How does a binder grip a surface where oily and charged side chains lie side by side? This site on a Rap1a immunity protein domain-containing protein from Enterobacterales mixes leucine, isoleucine and valine with acids and lysines. Covering the first kind is usually favorable, while burying a charge without a partner is costly. All structures and binding outcomes here are computed, not measured.

Target sequence: MGFTMKKTLALFSALIPLYSVAGFYNGNDLDYWASSLSKSNKGLPLTASNESDASAFQGYVAGVYDTGEGVLFCPPERSALKQMTDIVTDYLIKHPEKRNAQGADLVSIALSEKFPCKK

Starting nanobody: QVQLVESGGGSVQAGGSLRLSCAASGSTDTLNMMAWFRQAPGKGREGVAVIDRKTRYADAVKGRFTISQDNAKNTLYLQMNSLKPEDTAMYYCAALTGYLISPAGFNPVLYEYWGQGTQVTVSS

Computed backbone of the complex, before any changes:
């Protein structure tokens, strides 16, 4: 606190403007992971990295699904996770221009478009 | 197909008020989210307010602007009070058939339908 006007350097970390924080992953991350799941679905050989990426995609989509089901999107009862990941994968393929958006929003849009809830 | 048409823009002195309207037509029963965006000269398009089941506002307009809907008329409104010169921009109505899960809701790339815009000019 006894610093001169040049303490602006010491205040930089304390005065970092509050940003709108994007989520941890965007559509490019999801698209990359989805390609590994597509290989698995086709029975193609997977590296350990591919297996990890495929599992990351499945877990990510399942997490958004569990958060939004019955509120943001309304699939039939006991819908399979594979159907949800297929829908999200297709959406990502069809909308490369949207891939810089937050991943959770892309998953939510993809699922809510296919499974609207009754109003 | 959804069509959005904005109206209610114009010139006003600082401190004044305007109400923008956005008339939606076509397959409007498929729309789940609506929003107002704005674009000042030389800047990118930025979110102003979003409505789905909740309302959300950009920090710059909180307490001054109010987004609302009239479902019977398929019309979205933006009530703008205490206007400032910084609010000068082209204002756009936007809509989306899906839902966003993030609290922000201000990424313009995610919105499917757009109006042509209505100009708001606030003089000092």
């Amino acid at each position: 606190m006894g610093f001169t006007m040049k303490k602006t350097l010491a205040l930089f970390s304390a005065l970092i403007p509050l940003y709108s924080v994007a989520g941890f992953y965007n559509g490019n991350d999801l698209d990359y992971w989805a390609s590994s799941l597509s290989k698995s679905n086709k029975g193609l050989p997977l590296t350990a990295s591919n297996e990890s990426d495929a599992s990351a995609f499945q877990g990510y989509v399942a997490g958004v699904y569990d958060t939004g089901e019955g509120v943001l999107f309304c699939p039939p009862e006991r819908s399979a996770l594979k159907q949800m990941t297929d829908i999200v994968t297709d959406y990502l393929i069809k909308h490369p221009e949207k891939r810089n958006a937050q991943g959770a929003d892309l998953v939510s849009i993809a699922l809510s478009e296919k499974f609207p809830c009754k109003k | 197909q959804v069509q959005l048409v904005e109206s209610g823009g114009g010139s006003v002195q600082a401190g004044g008020s305007l109400r923008l309207s956005c008339a939606a037509s076509g397959s409007t029963d498929t729309l789940n989210m609506m929003a107002w965006f704005r674009q000042a000269p030389g800047k990118g398009r930025e979110g102003v307010a979003v409505i789905d089941r909740k309302t959300r506002y950009a920090d710059a307009v909180k307490g001054r602007f109010t987004i609302s809907q009239d479902n019977a008329k398929n019309t979205l409104y933006l009530q703008m009070n205490s206007l400032k010169p910084e609010d000068t921009a082209m204002y756009y109505c936007a809509a989306l058939t899906g839902y966003l899960i993030s609290p922000a809701g201000f990424n313009p790339v995610l919105y499917e339908y757009w109006g042509q815009g209505t100009q708001v000019t606030v003089s000092s």

Numbering is sequential along each chain, not an antibody scheme. Residues belong to the nanobody unless marked as the target's. Each step edits the parent, the best design so far.

Step 1. Leu100 in CDR3 rests against target Asp105 and Ile109, and Ser102 hydrogen-bonds to that aspartate through both backbone and side chain. What would you expect leucine 100 to glycine and serine 102 to threonine to do to binding?

Result: They are predicted to weaken it greatly, leaving no reliable pose, so the parent stays. Glycine removes a nonpolar side chain, and threonine's extra methyl may crowd the hydrogen bonds.

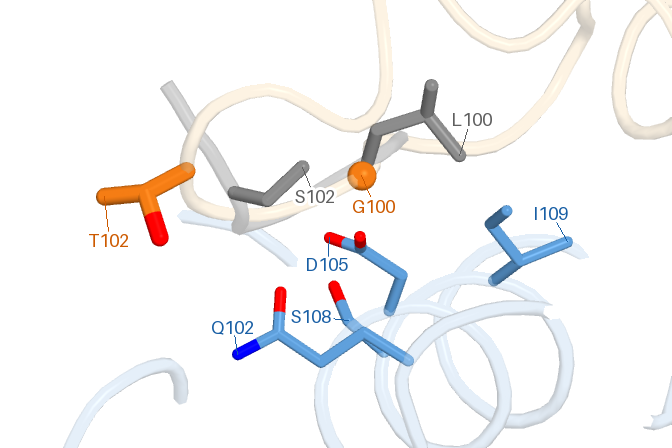
Leucine 100 to glycine and serine 102 to threonine, with old side chains gray, new ones orange, and target residues, including Asp105 and Ile109, blue. Here and below, any dashes link polar atoms that lie close in one sampled model; the description keeps to bonds found in a majority of the models.

Step 2. Leu100 covers target Asp105 and Ile109, while Glu112 lies near the like charge of target Glu113. Does a variant with leucine 100 to asparagine and glutamate 112 to asparagine outperform the parent?

Result: No, it is predicted to underperform, and its placement is uncertain. Making the leucine polar probably costs more than any relief from repulsion returns.

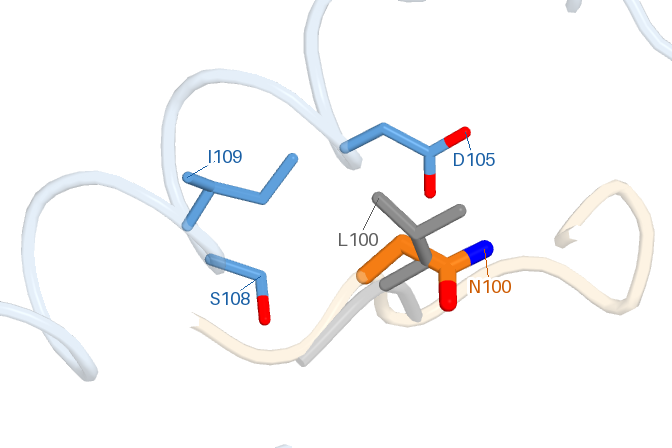
Leucine 100 to asparagine, beside target Asp105, Ser108 and Ile109.

Step 3. Leu31 in CDR1 makes a backbone hydrogen bond to target Lys119, and Pro103 in CDR3 has no lasting contact. Would you keep or drop leucine 31 to glutamine with proline 103 to asparagine?

Result: Keep them; predicted binding improves, and this becomes the parent. Gln31 lies against target Cys117, their backbones hydrogen-bonded, while Asn103 finds no steady partner. The backbones of Thr28 and Asp29 now bond to target Lys119, and Thr30 meets target Pro116. Arg53 loses its bond to target Val71, and Tyr99 its hold on target Ser112. CDR1's fuller grip on the target's tail may outweigh those losses, though neither edit is tested alone.

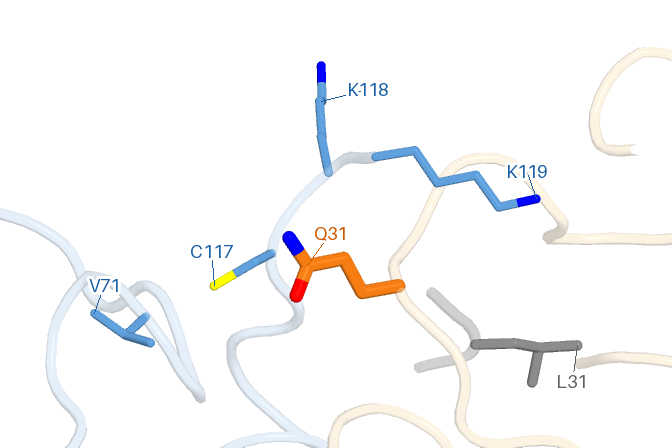
Leucine 31 to glutamine, beside target Cys117 and Lys119.

Step 4. Gln31 pairs with target Cys117, and Asn107 in CDR3 leans on target Tyr19. Do glutamine 31 to leucine and asparagine 107 to glycine give a stronger predicted binder?

Result: No, it is computed to be much weaker, with no dependable pose. The edits may loosen both loops at once.

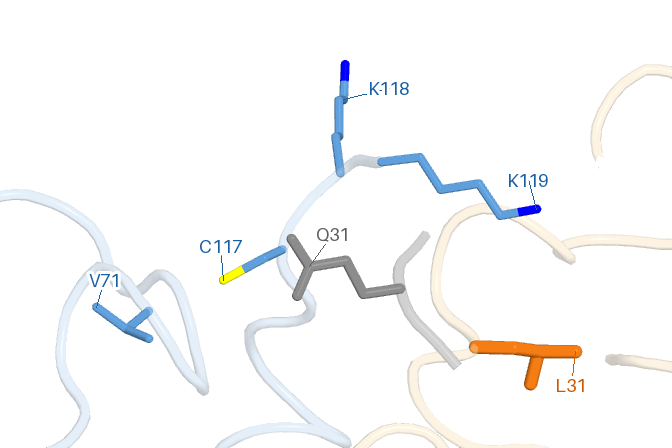
Glutamine 31 to leucine, near target Val71 and Cys117.

Step 5. Thr30 contacts target Pro116, Gln31 holds target Cys117, Thr97 in CDR3 grazes target Ser112 and Pro116, and Glu112 faces target Glu113. What would you expect from threonine 30 to valine, glutamine 31 to leucine, threonine 97 to valine and glutamate 112 to arginine?

Result: Much weaker predicted binding, without a trustworthy pose. Losing Gln31, as in step 4, is a plausible cause, but the other edits could contribute.

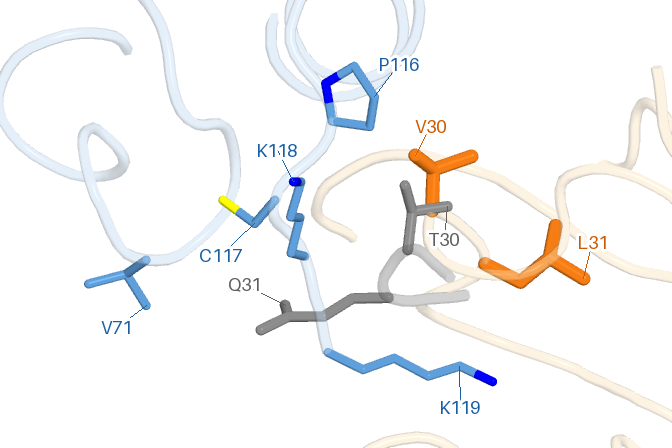
Threonine 30 to valine and glutamine 31 to leucine, near target Pro116 and Cys117.

Step 6. In CDR3, Ile101 nestles among target Leu72, Ala104 and Ser108, its backbone bonded to target Asp105. Thr97 brushes target Ser112 and Pro116, the nanobody's Ala104 skims target Asp105, and Pro108 meets target Tyr19. Do threonine 97 to histidine, isoleucine 101 to valine, alanine 104 to valine and proline 108 to leucine beat the parent?

Result: No, the variant is predicted to fall far short. Val101 keeps the backbone bond but packs only against target Ala104. His97 grazes target Ser112, and Val104 and Leu108 have no steady contact. Leu110 gains target Lys98, but Leu96 leaves target Ile109, and Phe106 and Asn107 release target Tyr19. Thinner packing across CDR3 is the likely cost.

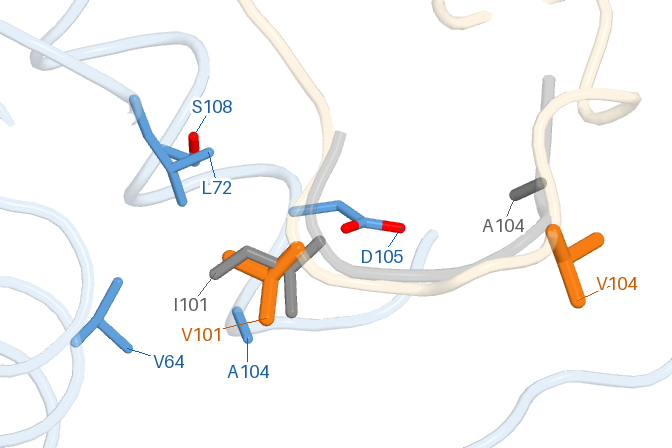
Isoleucine 101 to valine and alanine 104 to valine, near target Leu72, Ala104 and Asp105.

Step 7. Leu100 sits on target Asp105 and Ile109, and the nanobody's Ala104 just reaches that aspartate. Would you keep or drop leucine 100 to lysine with alanine 104 to arginine?

Result: Drop them; modelled binding suffers badly, and no clear pose emerges. Positive charges near an acid can help, but here they apparently cannot replace leucine's nonpolar fit.

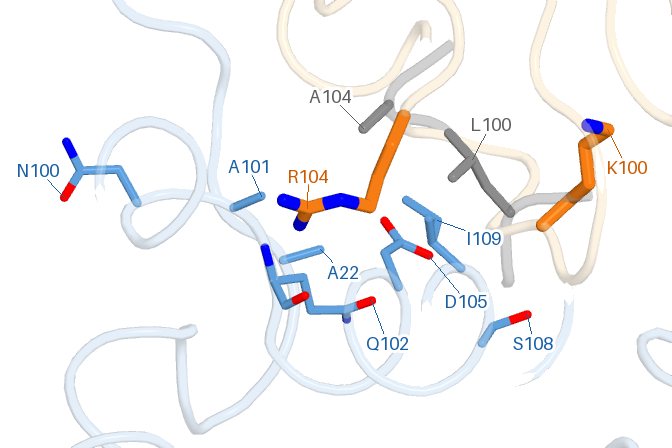
Leucine 100 to lysine and alanine 104 to arginine, around target Asp105 and Ile109.

Step 8. Thr97 lightly contacts target Ser112 and Pro116, as Gly98 does target Leu72 and Ser112. Is predicted binding stronger with threonine 97 to histidine and glycine 98 to serine?

Result: No, it is computed to be weaker. His97 keeps the light contacts, and Ser98 bonds to the backbone of target Leu72. However, Gln31 stops packing against target Cys117, and Tyr99 and Phe106 lose backbone bonds to target Ser108 and Tyr19, respectively. The added bond seems not to repay the disturbance.

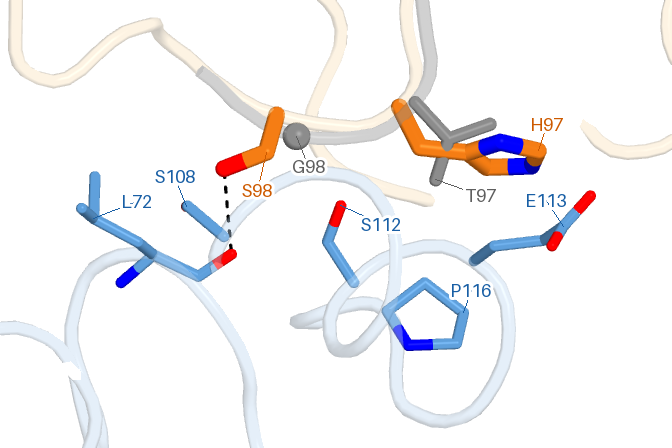
Threonine 97 to histidine and glycine 98 to serine, near target Leu72, Ser112 and Pro116.

Step 9. Thr28 and Asp29 in CDR1 both bond to target Lys119 through their backbones. How would you expect threonine 28 to lysine and aspartate 29 to threonine to affect binding?

Result: Predicted binding weakens sharply. The pose shifts, neither new residue holds a contact, and Thr30 and Gln31 let go of target Pro116 and Cys117. A more positive loop may be repelled by the lysine-rich tail, or may simply change shape.

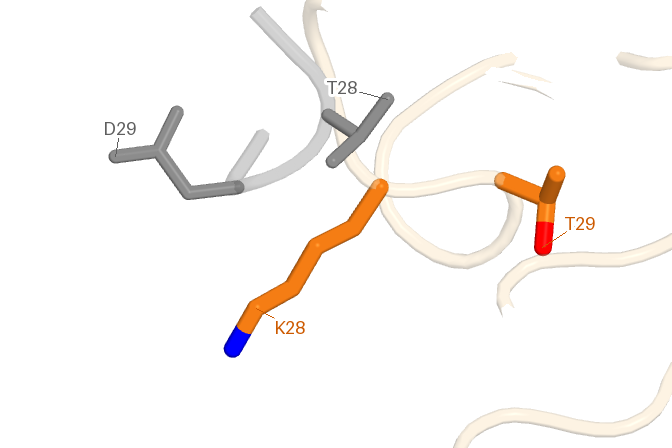
Threonine 28 to lysine and aspartate 29 to threonine, in close-up.

Step 10. Ile101 fits against target Leu72, Ala104 and Ser108, and both it and Ser102 bond to target Asp105. Does isoleucine 101 to aspartate with serine 102 to glutamine outperform the parent?

Result: No, it is predicted to do far worse, with no credible pose. Aspartate would put a charge on a largely nonpolar patch beside another acid, and glutamine may be too long to reproduce serine's bond.

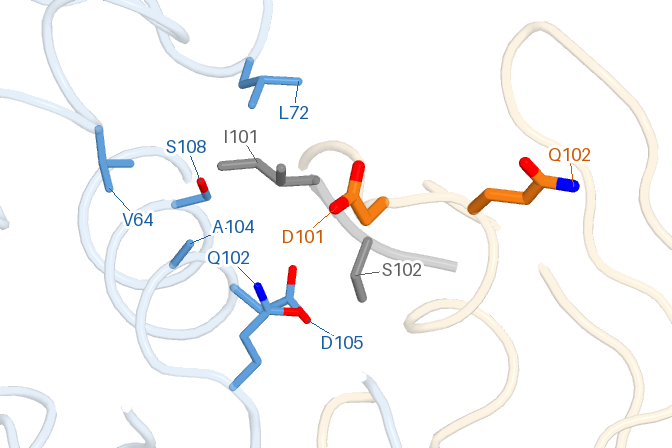
Isoleucine 101 to aspartate and serine 102 to glutamine, near target Leu72 and Asp105.

Step 11. Thr30 rests on target Pro116, and Glu112 remains close to target Glu113. Would you keep or drop threonine 30 to valine with glutamate 112 to lysine?

Result: Keep them; computed binding improves, giving a new parent. Val30 covers target Pro116 and Cys117, Lys112 grazes target Glu113, and Gln31 gains packing against target Lys119, though Leu96 slips off target Ile109. Better nonpolar contact and less repulsion could both help. Step 5 also had Val30 and a positive residue at 112, suggesting that companion edits can mask useful ones.

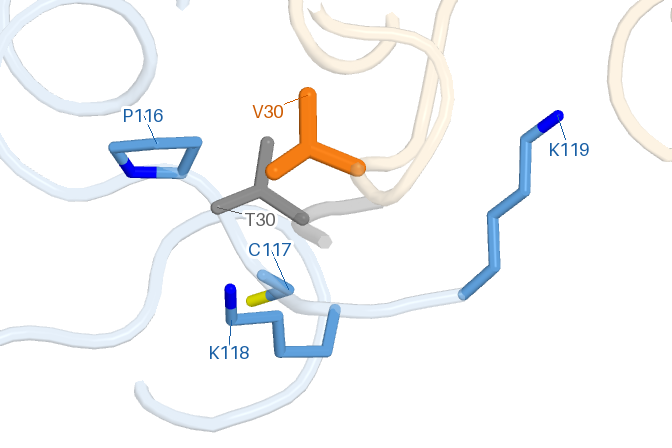
Threonine 30 to valine, beside target Pro116 and Cys117.

Step 12. Thr28's backbone bonds to target Lys119, and Pro108 lies against target Tyr19. Do threonine 28 to glutamine and proline 108 to tryptophan make a stronger predicted binder?

Result: No, it is modelled as far weaker and cannot be placed reliably. Proline's compact, rigid ring may suit that tyrosine better than a bulky replacement, and CDR1 may also be disturbed.

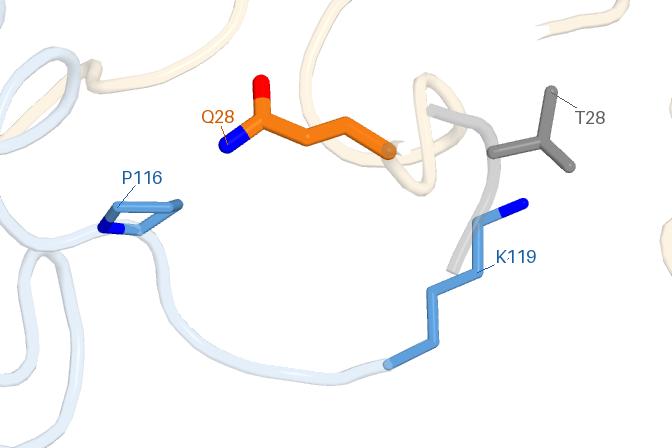
Threonine 28 to glutamine, near target Pro116 and Lys119.

Step 13. Neither Asn32 in CDR1 nor Gly105 in CDR3 touches the target consistently. What, if anything, would you expect asparagine 32 to glutamine and glycine 105 to tyrosine to do?

Result: They are predicted to strengthen binding, and both join the parent. Neither new residue makes a steady contact, and Gln31 loses its packing against target Lys119. The contacts do not explain this gain.

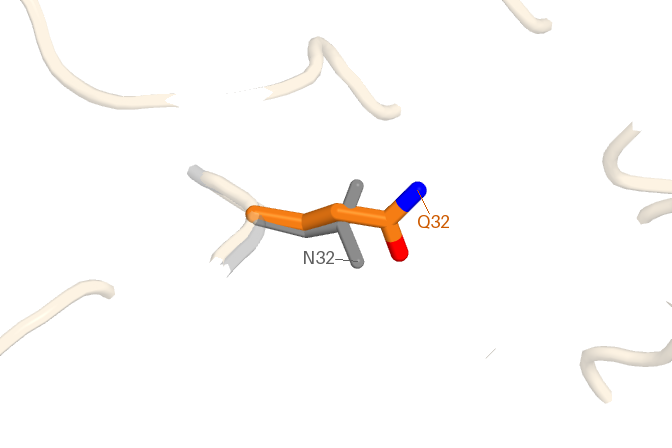
Asparagine 32 to glutamine, with no target residue close enough to draw.

Step 14. Lys54, Thr55 and Arg56 in CDR2 have no lasting contacts, while Leu110 in CDR3 meets target Ala101 and Ile109. Do lysine 54 to glycine, threonine 55 to isoleucine, arginine 56 to histidine and leucine 110 to tryptophan outperform the parent?

Result: Yes, the variant is predicted to bind better and becomes the parent. Trp110 spreads across target Lys98, Ala101, Asp105, Leu106 and Ile109, although a salt bridge between Lys112 and target Glu113 is lost. The broad ring plausibly helps, but the CDR2 edits, still without steady contacts, could act indirectly.

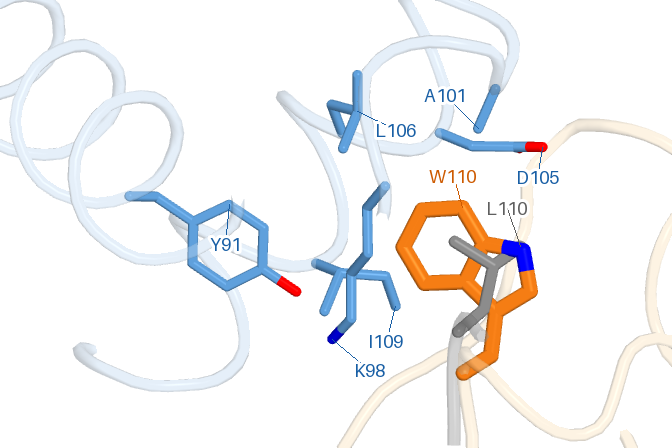
Leucine 110 to tryptophan, among target Lys98, Ala101, Leu106 and Ile109.

Step 15. Gln31 packs and pairs with target Cys117, and the nanobody's Ala104 brushes target Ser20 and Asp105. Would you keep or drop glutamine 31 to tyrosine with alanine 104 to proline?

Result: Drop them; predicted binding falls steeply. Tyr31 keeps the backbone bond but not the packing. Pro104 presses on target Asp105, while Val30 loses target Cys117 and Asn107 loses target Tyr19. A bulky ring and a stiffer backbone may each displace their neighbors.

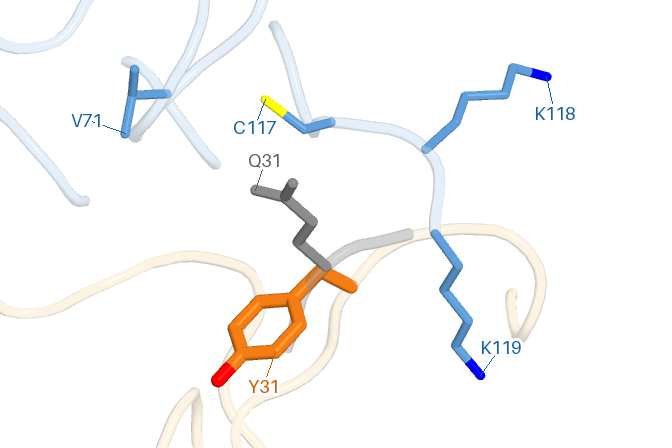
Glutamine 31 to tyrosine, beside target Val71 and Cys117.

Step 16. Leu100 covers target Asp105 and Ile109, and Ile101 contacts target Leu72, Ala104 and Ser108 while bonding to the aspartate. Is modelled binding stronger with leucine 100 to valine and isoleucine 101 to leucine?

Result: No, it is predicted to be much weaker. Leu101 keeps the same partners, but Val100 no longer reaches target Ile109, and Asn107 leaves target Tyr19. Length and branching appear to matter even when side chains stay nonpolar.

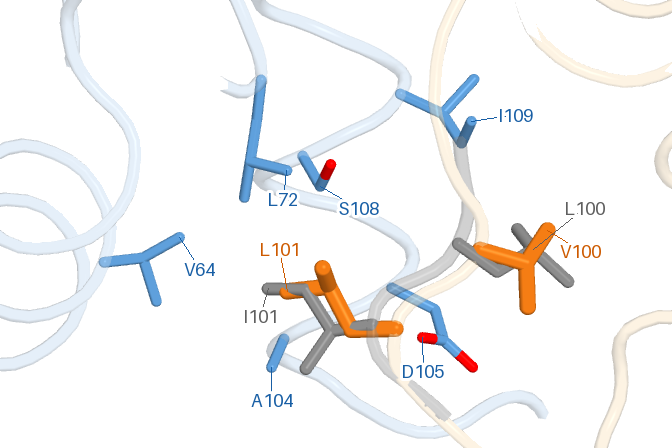
Leucine 100 to valine and isoleucine 101 to leucine, near target Leu72, Asp105 and Ile109.

Step 17. Thr28 bonds to target Lys119, and Gln31 holds target Cys117. What would you expect of threonine 28 to serine with glutamine 31 to arginine?

Result: Weaker predicted binding. Both new residues merely graze target Lys119, and Val30 leaves target Pro116 and Cys117. Asp29 gains target Lys118 and trades its backbone pairing with target Lys119 for a side-chain bond, while Gln32 bonds to the backbone of target Cys117. This rearranged grip seems a poorer substitute.

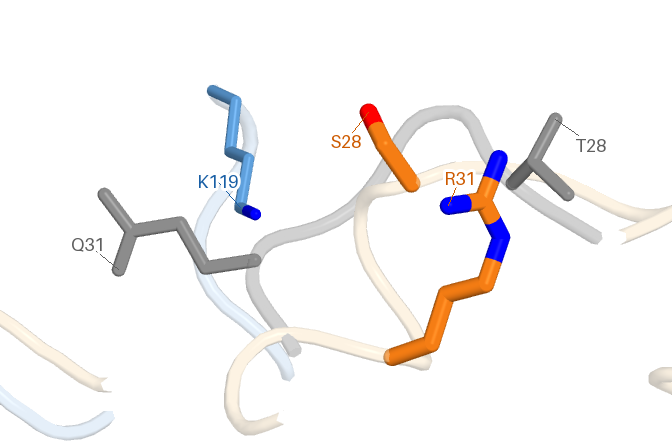
Threonine 28 to serine and glutamine 31 to arginine, near target Lys119.

Step 18. Gln31 pairs with target Cys117, and Trp110 spans target Lys98, Ala101, Asp105, Leu106 and Ile109. Thr97 skims target Ile109, Ser112 and Pro116, and Asn103 just reaches target Ser20. Do glutamine 31 to leucine, threonine 97 to valine, asparagine 103 to proline and tryptophan 110 to leucine beat the parent?

Result: No, the variant is predicted to do far worse and has no convincing pose. Undoing step 3 and part of step 14 probably costs contact in both loops.

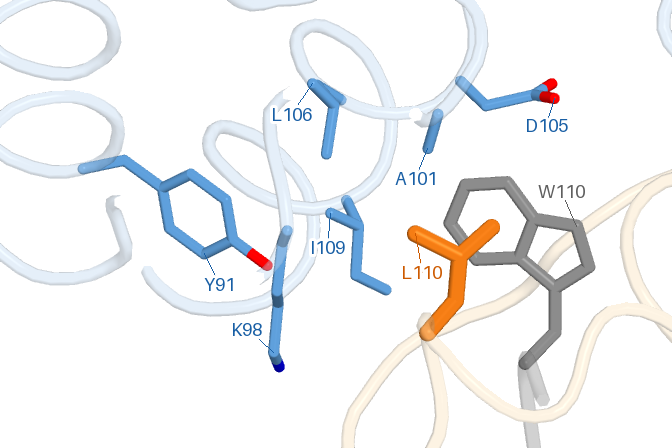
Tryptophan 110 to leucine, among target Lys98, Ala101, Leu106 and Ile109.

The best design comes from step 14 and also carries the edits of steps 3, 11 and 13. It is predicted to bind far better than the start, with a confidently modelled interface.

Final sequence: QVQLVESGGGSVQAGGSLRLSCAASGSTDVQQMMAWFRQAPGKGREGVAVIDRGIHYADAVKGRFTISQDNAKNTLYLQMNSLKPEDTAMYYCAALTGYLISNAYFNPVWYKYWGQGTQVTVSS

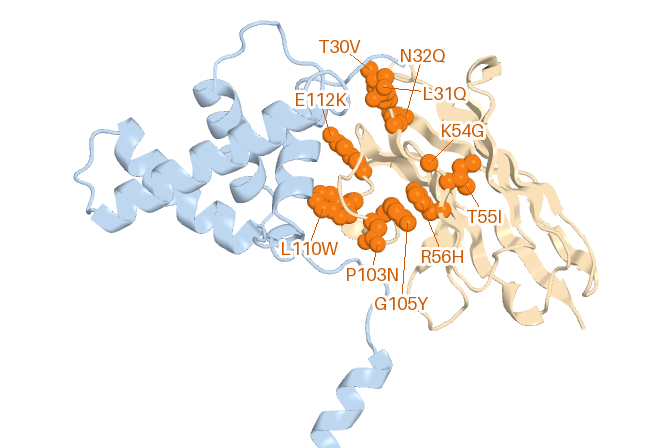
The whole final complex, with the target pale blue, the nanobody pale orange, and side chains that differ from the start as orange spheres.

The predictions favor a two-loop grip, though edits made in groups leave each residue's share uncertain. In CDR3, they favor nonpolar side chains of particular shapes: Leu100 on target Ile109, Ile101 beside target Leu72, compact Pro108 on target Tyr19, and broad Trp110 between target Lys98 and Ile109. Around them, small polar Ser102 bonds to target Asp105, Tyr99 covers target Leu72, and Asn107 shares target Tyr19.

In CDR1, they favor Thr28, Asp29 and Gln31 making backbone bonds along the target's tail, with nonpolar Val30 against target Pro116 and Cys117. Lysine at 112 appears preferable to an acid facing target Glu113. The predictions disfavor variants that shorten the side chains at 100 or 101 or make them polar or charged, that replace Gly98, Pro108 or Gln31, or that otherwise pull CDR1 off the tail.